Researcher: What is the target, and where does the binder sit?

Modeller: It is a glycerophosphodiester phosphodiesterase from Flavobacteriaceae. The binder, a nanobody, sits across several strands, the end of a helix and the adjoining loops. All structures and effects here are computed, not measured.

Researcher: The target sequence is: MKTKILKMGHRGAMAYVAENTLESIKKALSYHVDGVEVDVHVCASGELVVFHDFTLDRITNGTGEISKYTLSELKKLRVKHEFEIPTLNEVLDLLDAKYIINIELKGKNTALKTCETIHYYIKEKGWSYSQFLVSSFQHHELEAVFACDKKIPLGVLTKASVAEAIEFAETIKASAIHPNVALLTSENVKTAQKKGYKVNTWTVNDSETIERVKAYGVDAIISDYPDRL

The starting nanobody, our first reference, is: QVQLQESGGGLVQPGGSLRLSCSASGSIAGMDKVGWYRQALGKQRELVANINDVGGTRYIDSVKGRFTISRDNAKNMVYLQMNSLKPEDTAVYFCNALKAEGGWLYGIYYYWGQGTQVTVSS

Structure prediction before any mutation:
């Protein structure tokens, strides 16, 4: 029996609505995705905010490092002149325990607050561990989540080597590897899966590449265009 | 694979109490969430309460403080204690279980009971 390939909206539905906003996430959900992927930073007042870049300049009317601003200051800014920067709590409240989420640890020292947030939503808001996956390129951040709570599913992001991602994944008992689509072959997908790892690939946008990675039998596809999945 | 059977429904006066039970034909220990939904005549089915595999609970606002959910994994039972019942609580109550395969979600399975009627009326 063939298992389902999970459909994941990258930063929501960033091809259609500004990335990492509640509105982009709502758009992704309208396409019947299984969940969304978002990026987190810790802001100056200690909250997790959902944003990709380390600086505000590319997509907001603000400038400089996001980590230097309090939540109150960040809420005065607008993404693409229109939308607020959300907190992770606001994203989780929007998903309402009905979807899965891939939380990427993008910023500095995000692991502990992410772990605390996940614990709160599991204990108080009806989420289960199986609805969360925490991914990062930053090995020390994944190690910190593993030390905090071994039940939180982990994903190892890589743009360089599937084999090296697997090697690190063993040290933290990760559930998945998250290789860039350019690294994938049919053989290395099967090899990772035989070793017990799920393969969640990113960022896959064009229809030809979507069909190719489906044929490889990947476990999840992360796309800017979740409607195409 | 898992069959759910509710019991404990019935007619009760406003202010009364009922305890619903849900018996599972197999293990509920591996279920990510178990809980109760209800459906009043002419309305959509709505969540009432659920409890996850670590004891975390969720209640809708209209029942919080009046209803208590619990699970007994050893006996494969889910319970809903309903106190201070109101006519608005009248509905068919359904036991529900959710199982996710593996660490991060590959295959979400929903299991439903057949329902038990709760009627709150003078």

Numbering is sequential along each chain, with no antibody scheme. How would Y110H change the binder's engagement with the target?

Modeller: It weakens predicted engagement. Neither tyrosine nor histidine at this CDR3 position keeps a steady hold on the target, so the contacts don't explain the loss.

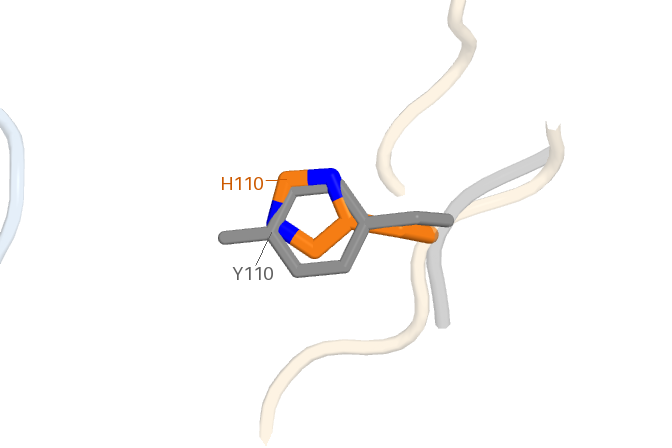
Y110H, with no target residue near enough to draw; close-ups show old side chains in gray, new ones in orange and target residues in blue. Each close-up shows one of several predicted models, with close polar atoms joined by dashes; a bond that most other predictions lack is treated as absent in the text.

Researcher: If I introduce V54M, does binding go down?

Modeller: Yes, predicted binding drops sharply. V54, in CDR2, only grazes target I122, Y129 and K151, yet with methionine the model cannot place the binder reliably. The longer side chain may not fit.

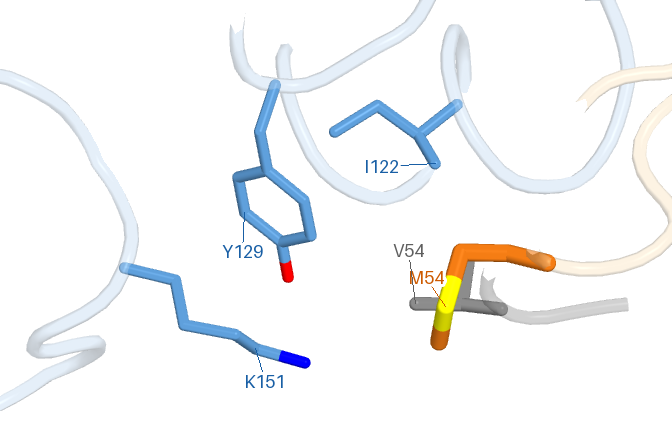
V54M beside target I122, Y129 and K151.

Researcher: Would one anticipate V54P binding less well than the reference?

Modeller: Yes, much weaker binding is anticipated, again without a dependable pose. Proline is compact, so size alone cannot explain both results. It restricts the backbone and removes an amide hydrogen, which may distort CDR2.

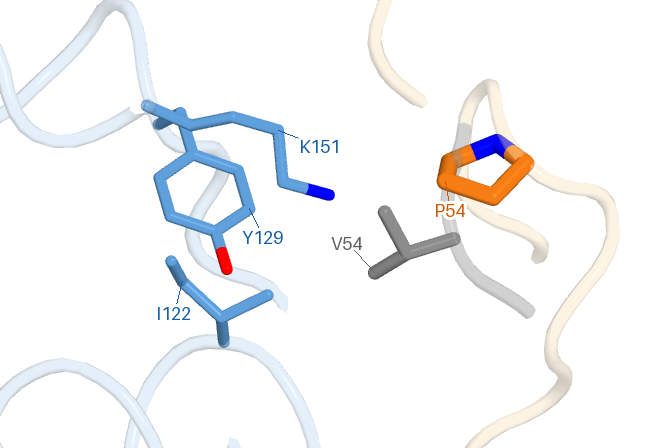
V54P beside target I122, Y129 and K151.

Researcher: Evaluate the effect of W104M on affinity.

Modeller: Predicted affinity decreases. W104, in CDR3, nestles among target L6, M8, I100, I101, N102, Q131, F132 and L133. Methionine instead rests against target S175, while binder L105 picks up target L133. A slim, flexible chain probably cannot fill this largely hydrophobic pocket as the broad indole does.

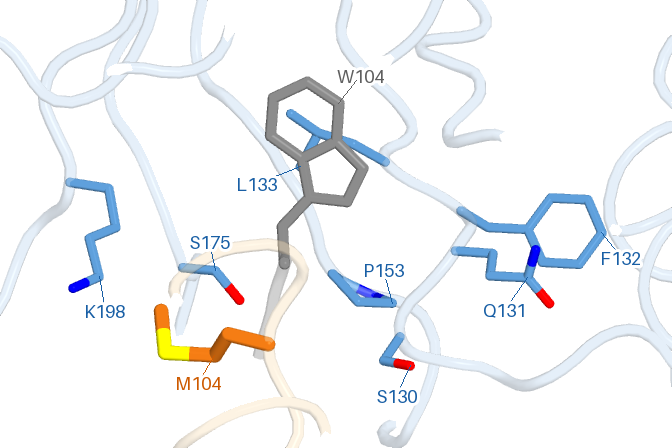
W104M with target residues including Q131, F132, L133 and S175.

Researcher: Does Y106S hurt or help binding?

Modeller: It hurts badly in the prediction. Y106, in CDR3, lies against target L6, K198 and D219 and hydrogen-bonds to N200. With serine, no reliable complex emerges. It keeps a hydroxyl but presumably lacks the ring's reach and surface.

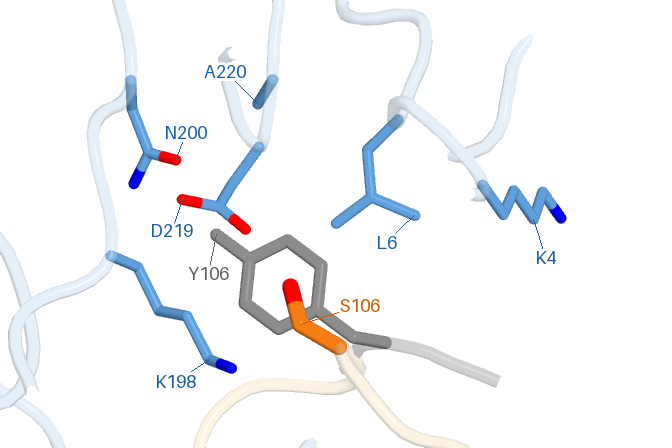
Y106S with target residues including L6, K198, N200 and D219.

Researcher: Is binding preserved, improved or reduced following L105F, Y106F and Y110H together?

Modeller: Predicted binding is reduced. F105 keeps leucine's contacts with target I100 and S130 and adds Q131. F106 retains tyrosine's packing but, lacking the hydroxyl, loses the bond to target N200. H110 still makes no steady contact. Since Y110H is unfavorable alone, neither phenylalanine can be singled out.

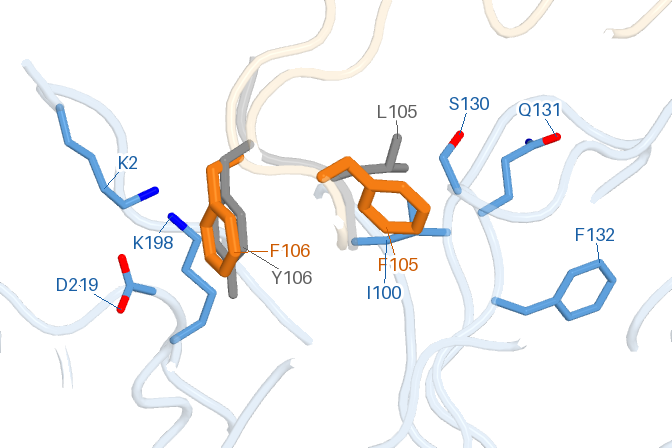
L105F and Y106F with target residues including I100, S130, Q131, K198 and D219.

Researcher: How would G107K change engagement?

Modeller: It strengthens predicted engagement, so this candidate becomes the reference. The CDR3 glycine has no lasting contact, whereas lysine leans on target T3, and binder I108 gains a backbone-to-backbone hydrogen bond with target K2. No salt bridge appears, so the benefit may come from securing the target's N-terminal segment rather than from charge.

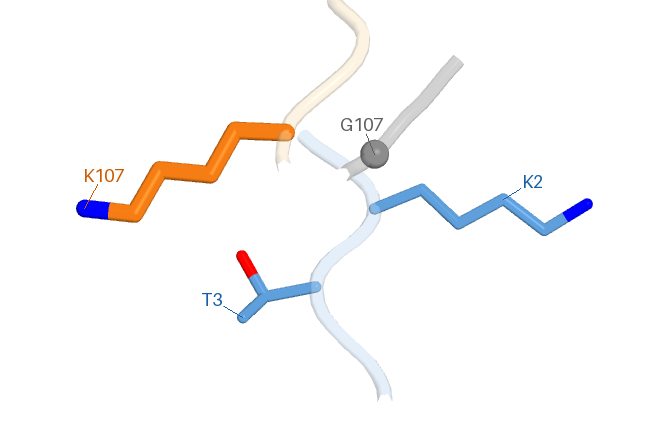
G107K beside target K2 and T3.

Researcher: If I add T57A, G102P and L105G, does binding go down?

Modeller: No, predicted binding goes up, and all three join the reference. In CDR2, A57 brushes target E124, K125 and G126 as threonine does, but no longer K123. In CDR3, P102 gives up glycine's faint contact with target K198. G105 trades leucine's packing against target I100 and S130 for a backbone-to-backbone hydrogen bond with S130, and binder W104 gains a bond to the backbone of target I101.

There are losses too: binder D32's hydrogen bond to target S130, binder K33's packing against target S128, and binder D53's salt bridge with target K151. Proline may stiffen CDR3 while glycine lets it settle closer, but no single mutation can take the credit.

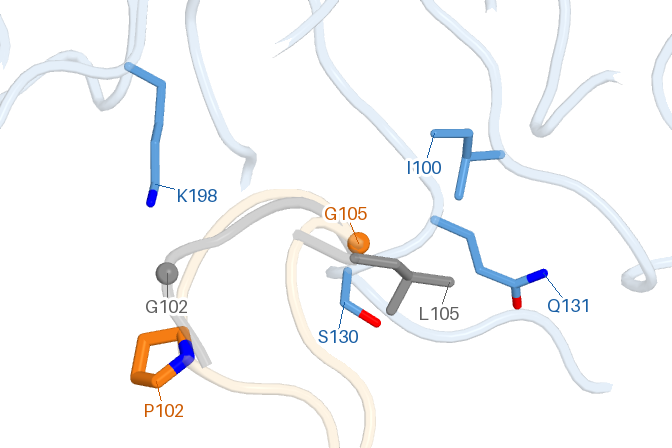
L105G and G102P with target I100, S130, Q131 and K198.

Researcher: Would one anticipate G56S binding less well than that reference?

Modeller: No, better binding is anticipated, and the serine is carried forward. The CDR2 glycine only skims target I122, K123 and G126. Serine hydrogen-bonds to the backbone of target K123, K125 and G126, and binder R58 gains packing against target A97, K125 and G126. A small hydroxyl seems well suited to the exposed backbone where the helix ends.

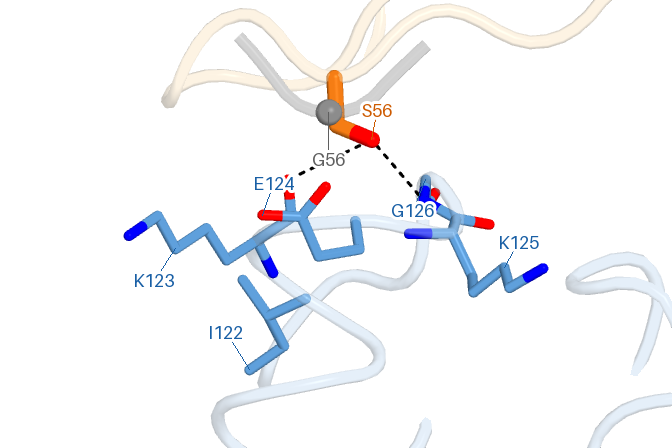
G56S beside target I122 through G126.

Researcher: Evaluate the combined effect of N52K, S56G and Y106L on affinity.

Modeller: Predicted affinity decreases steeply, and the binder has no trustworthy placement. In the reference, N52 of CDR2 hydrogen-bonds to the backbone of target I122 and W127 and rests on G126. This candidate replaces that short amide with a long, charged chain, undoes the favorable serine, and removes the ring and hydroxyl that reach target N200. Each could contribute.

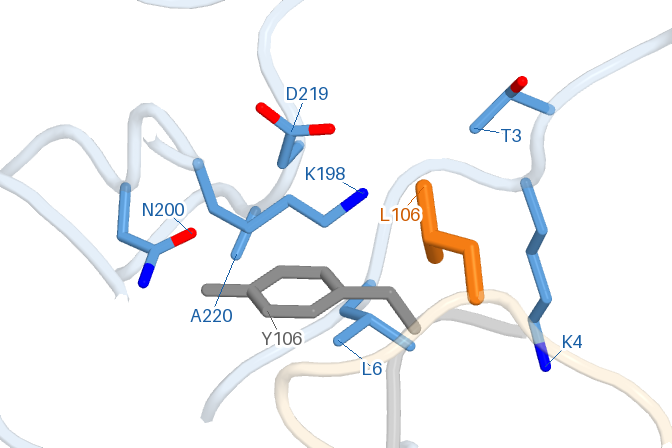
Y106L with target residues including L6, K198, N200 and D219.

Researcher: Say whether S56Y hurts or helps.

Modeller: It is predicted to hurt greatly. Tyrosine lies along target K123 through G126 and bonds to the backbone of E124, but serine's hydrogen bonds vanish, and binder R58 loses its packing against target A97 and K125. The ring probably holds the hydroxyl too far out and crowds the loop.

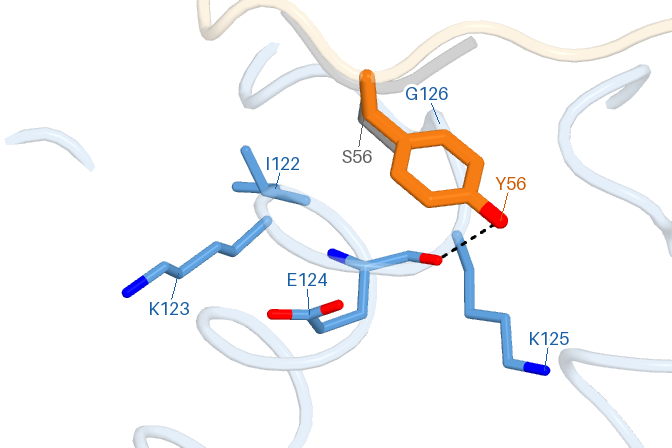
S56Y beside target I122 through G126.

Researcher: Is binding preserved, improved or reduced following K33S?

Modeller: It is greatly reduced in the model, which finds no convincing pose. K33, in CDR1, hydrogen-bonds to target Q131 and the backbone of A97 and G126. Serine is likely too short to link these separate stretches.

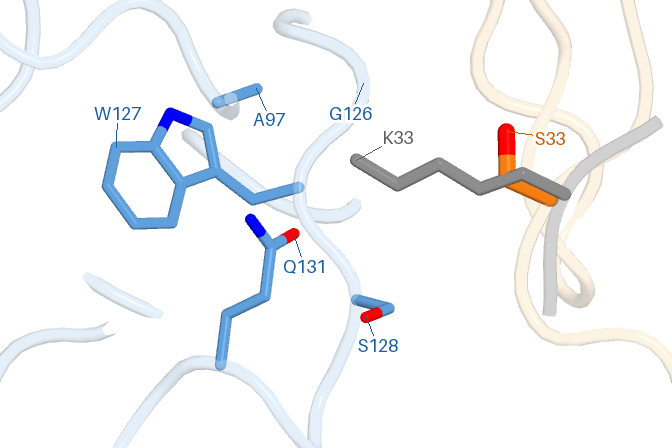
K33S with target A97, G126, W127, S128 and Q131.

Researcher: How would Y106Q change engagement?

Modeller: It weakens predicted engagement severely. Glutamine still meets target L6, K198 and D219, but loses both the packing and the hydrogen bond with N200. Touching much the same residues apparently cannot replace a rigid ring with a well-placed hydroxyl.

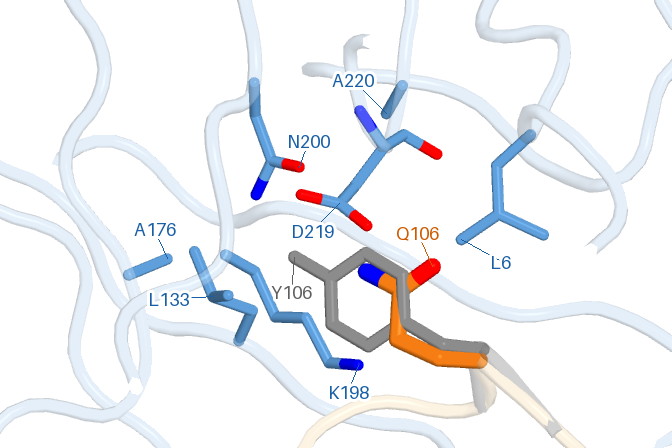
Y106Q with target residues including L6, K198, N200 and D219.

Researcher: And with Y106N, does binding go down?

Modeller: Yes, predicted binding drops a long way. Asparagine hydrogen-bonds to target K198 but gives up tyrosine's packing and its bond to target N200. One new polar contact seems poor compensation.

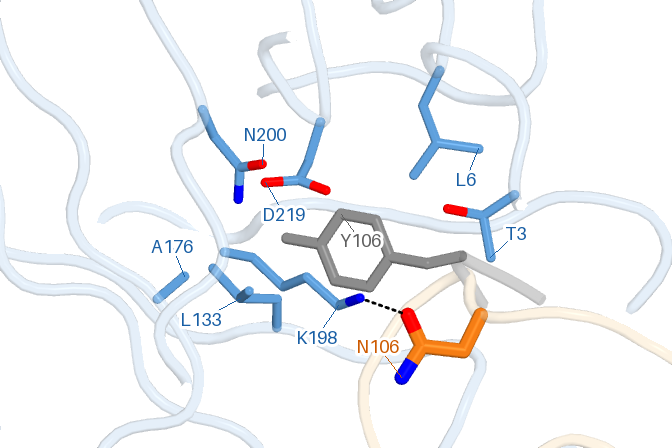
Y106N with target residues including L6, K198, N200 and D219.

Researcher: Which candidate is best overall?

Modeller: The one carrying G56S, T57A, G102P, L105G and G107K. It has a confidently modelled interface and far better predicted binding than the start.

Its sequence is: QVQLQESGGGLVQPGGSLRLSCSASGSIAGMDKVGWYRQALGKQRELVANINDVGSARYIDSVKGRFTISRDNAKNMVYLQMNSLKPEDTAVYFCNALKAEPGWGYKIYYYWGQGTQVTVSS

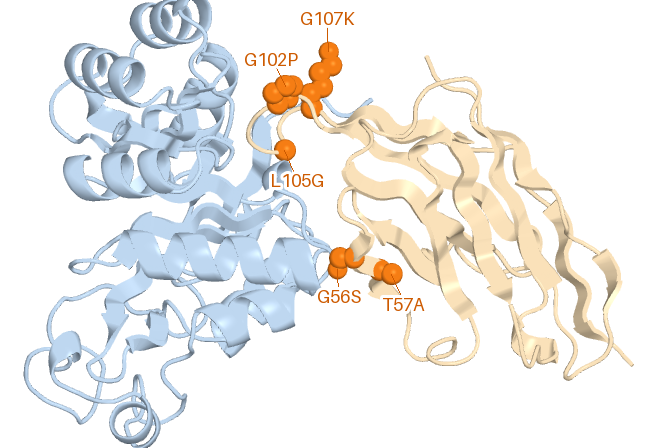
The final complex, with the target pale blue, the binder pale orange and side chains that differ from the start as orange spheres.

Researcher: What does this target want from a binder?

Modeller: The predictions favor aromatic anchors in CDR3: W104 filling the hydrophobic pocket, and Y106 providing both a ring and a hydrogen bond to target N200. They also favor K107 near the target's N-terminus and, as a set, A57, P102 and G105.

The helix end and nearby loops call for hydrogen-bond donors of the right length: long K33, small S56, and probably N52. Binder R58 adds a salt bridge with target D96, though it is never varied.

The predictions argue against shrinking K33, replacing W104 or Y106 with nonaromatic residues, and putting a bulky ring at binder position 56. They also favor keeping V54 and Y110, where sparse contact does not make substitution harmless.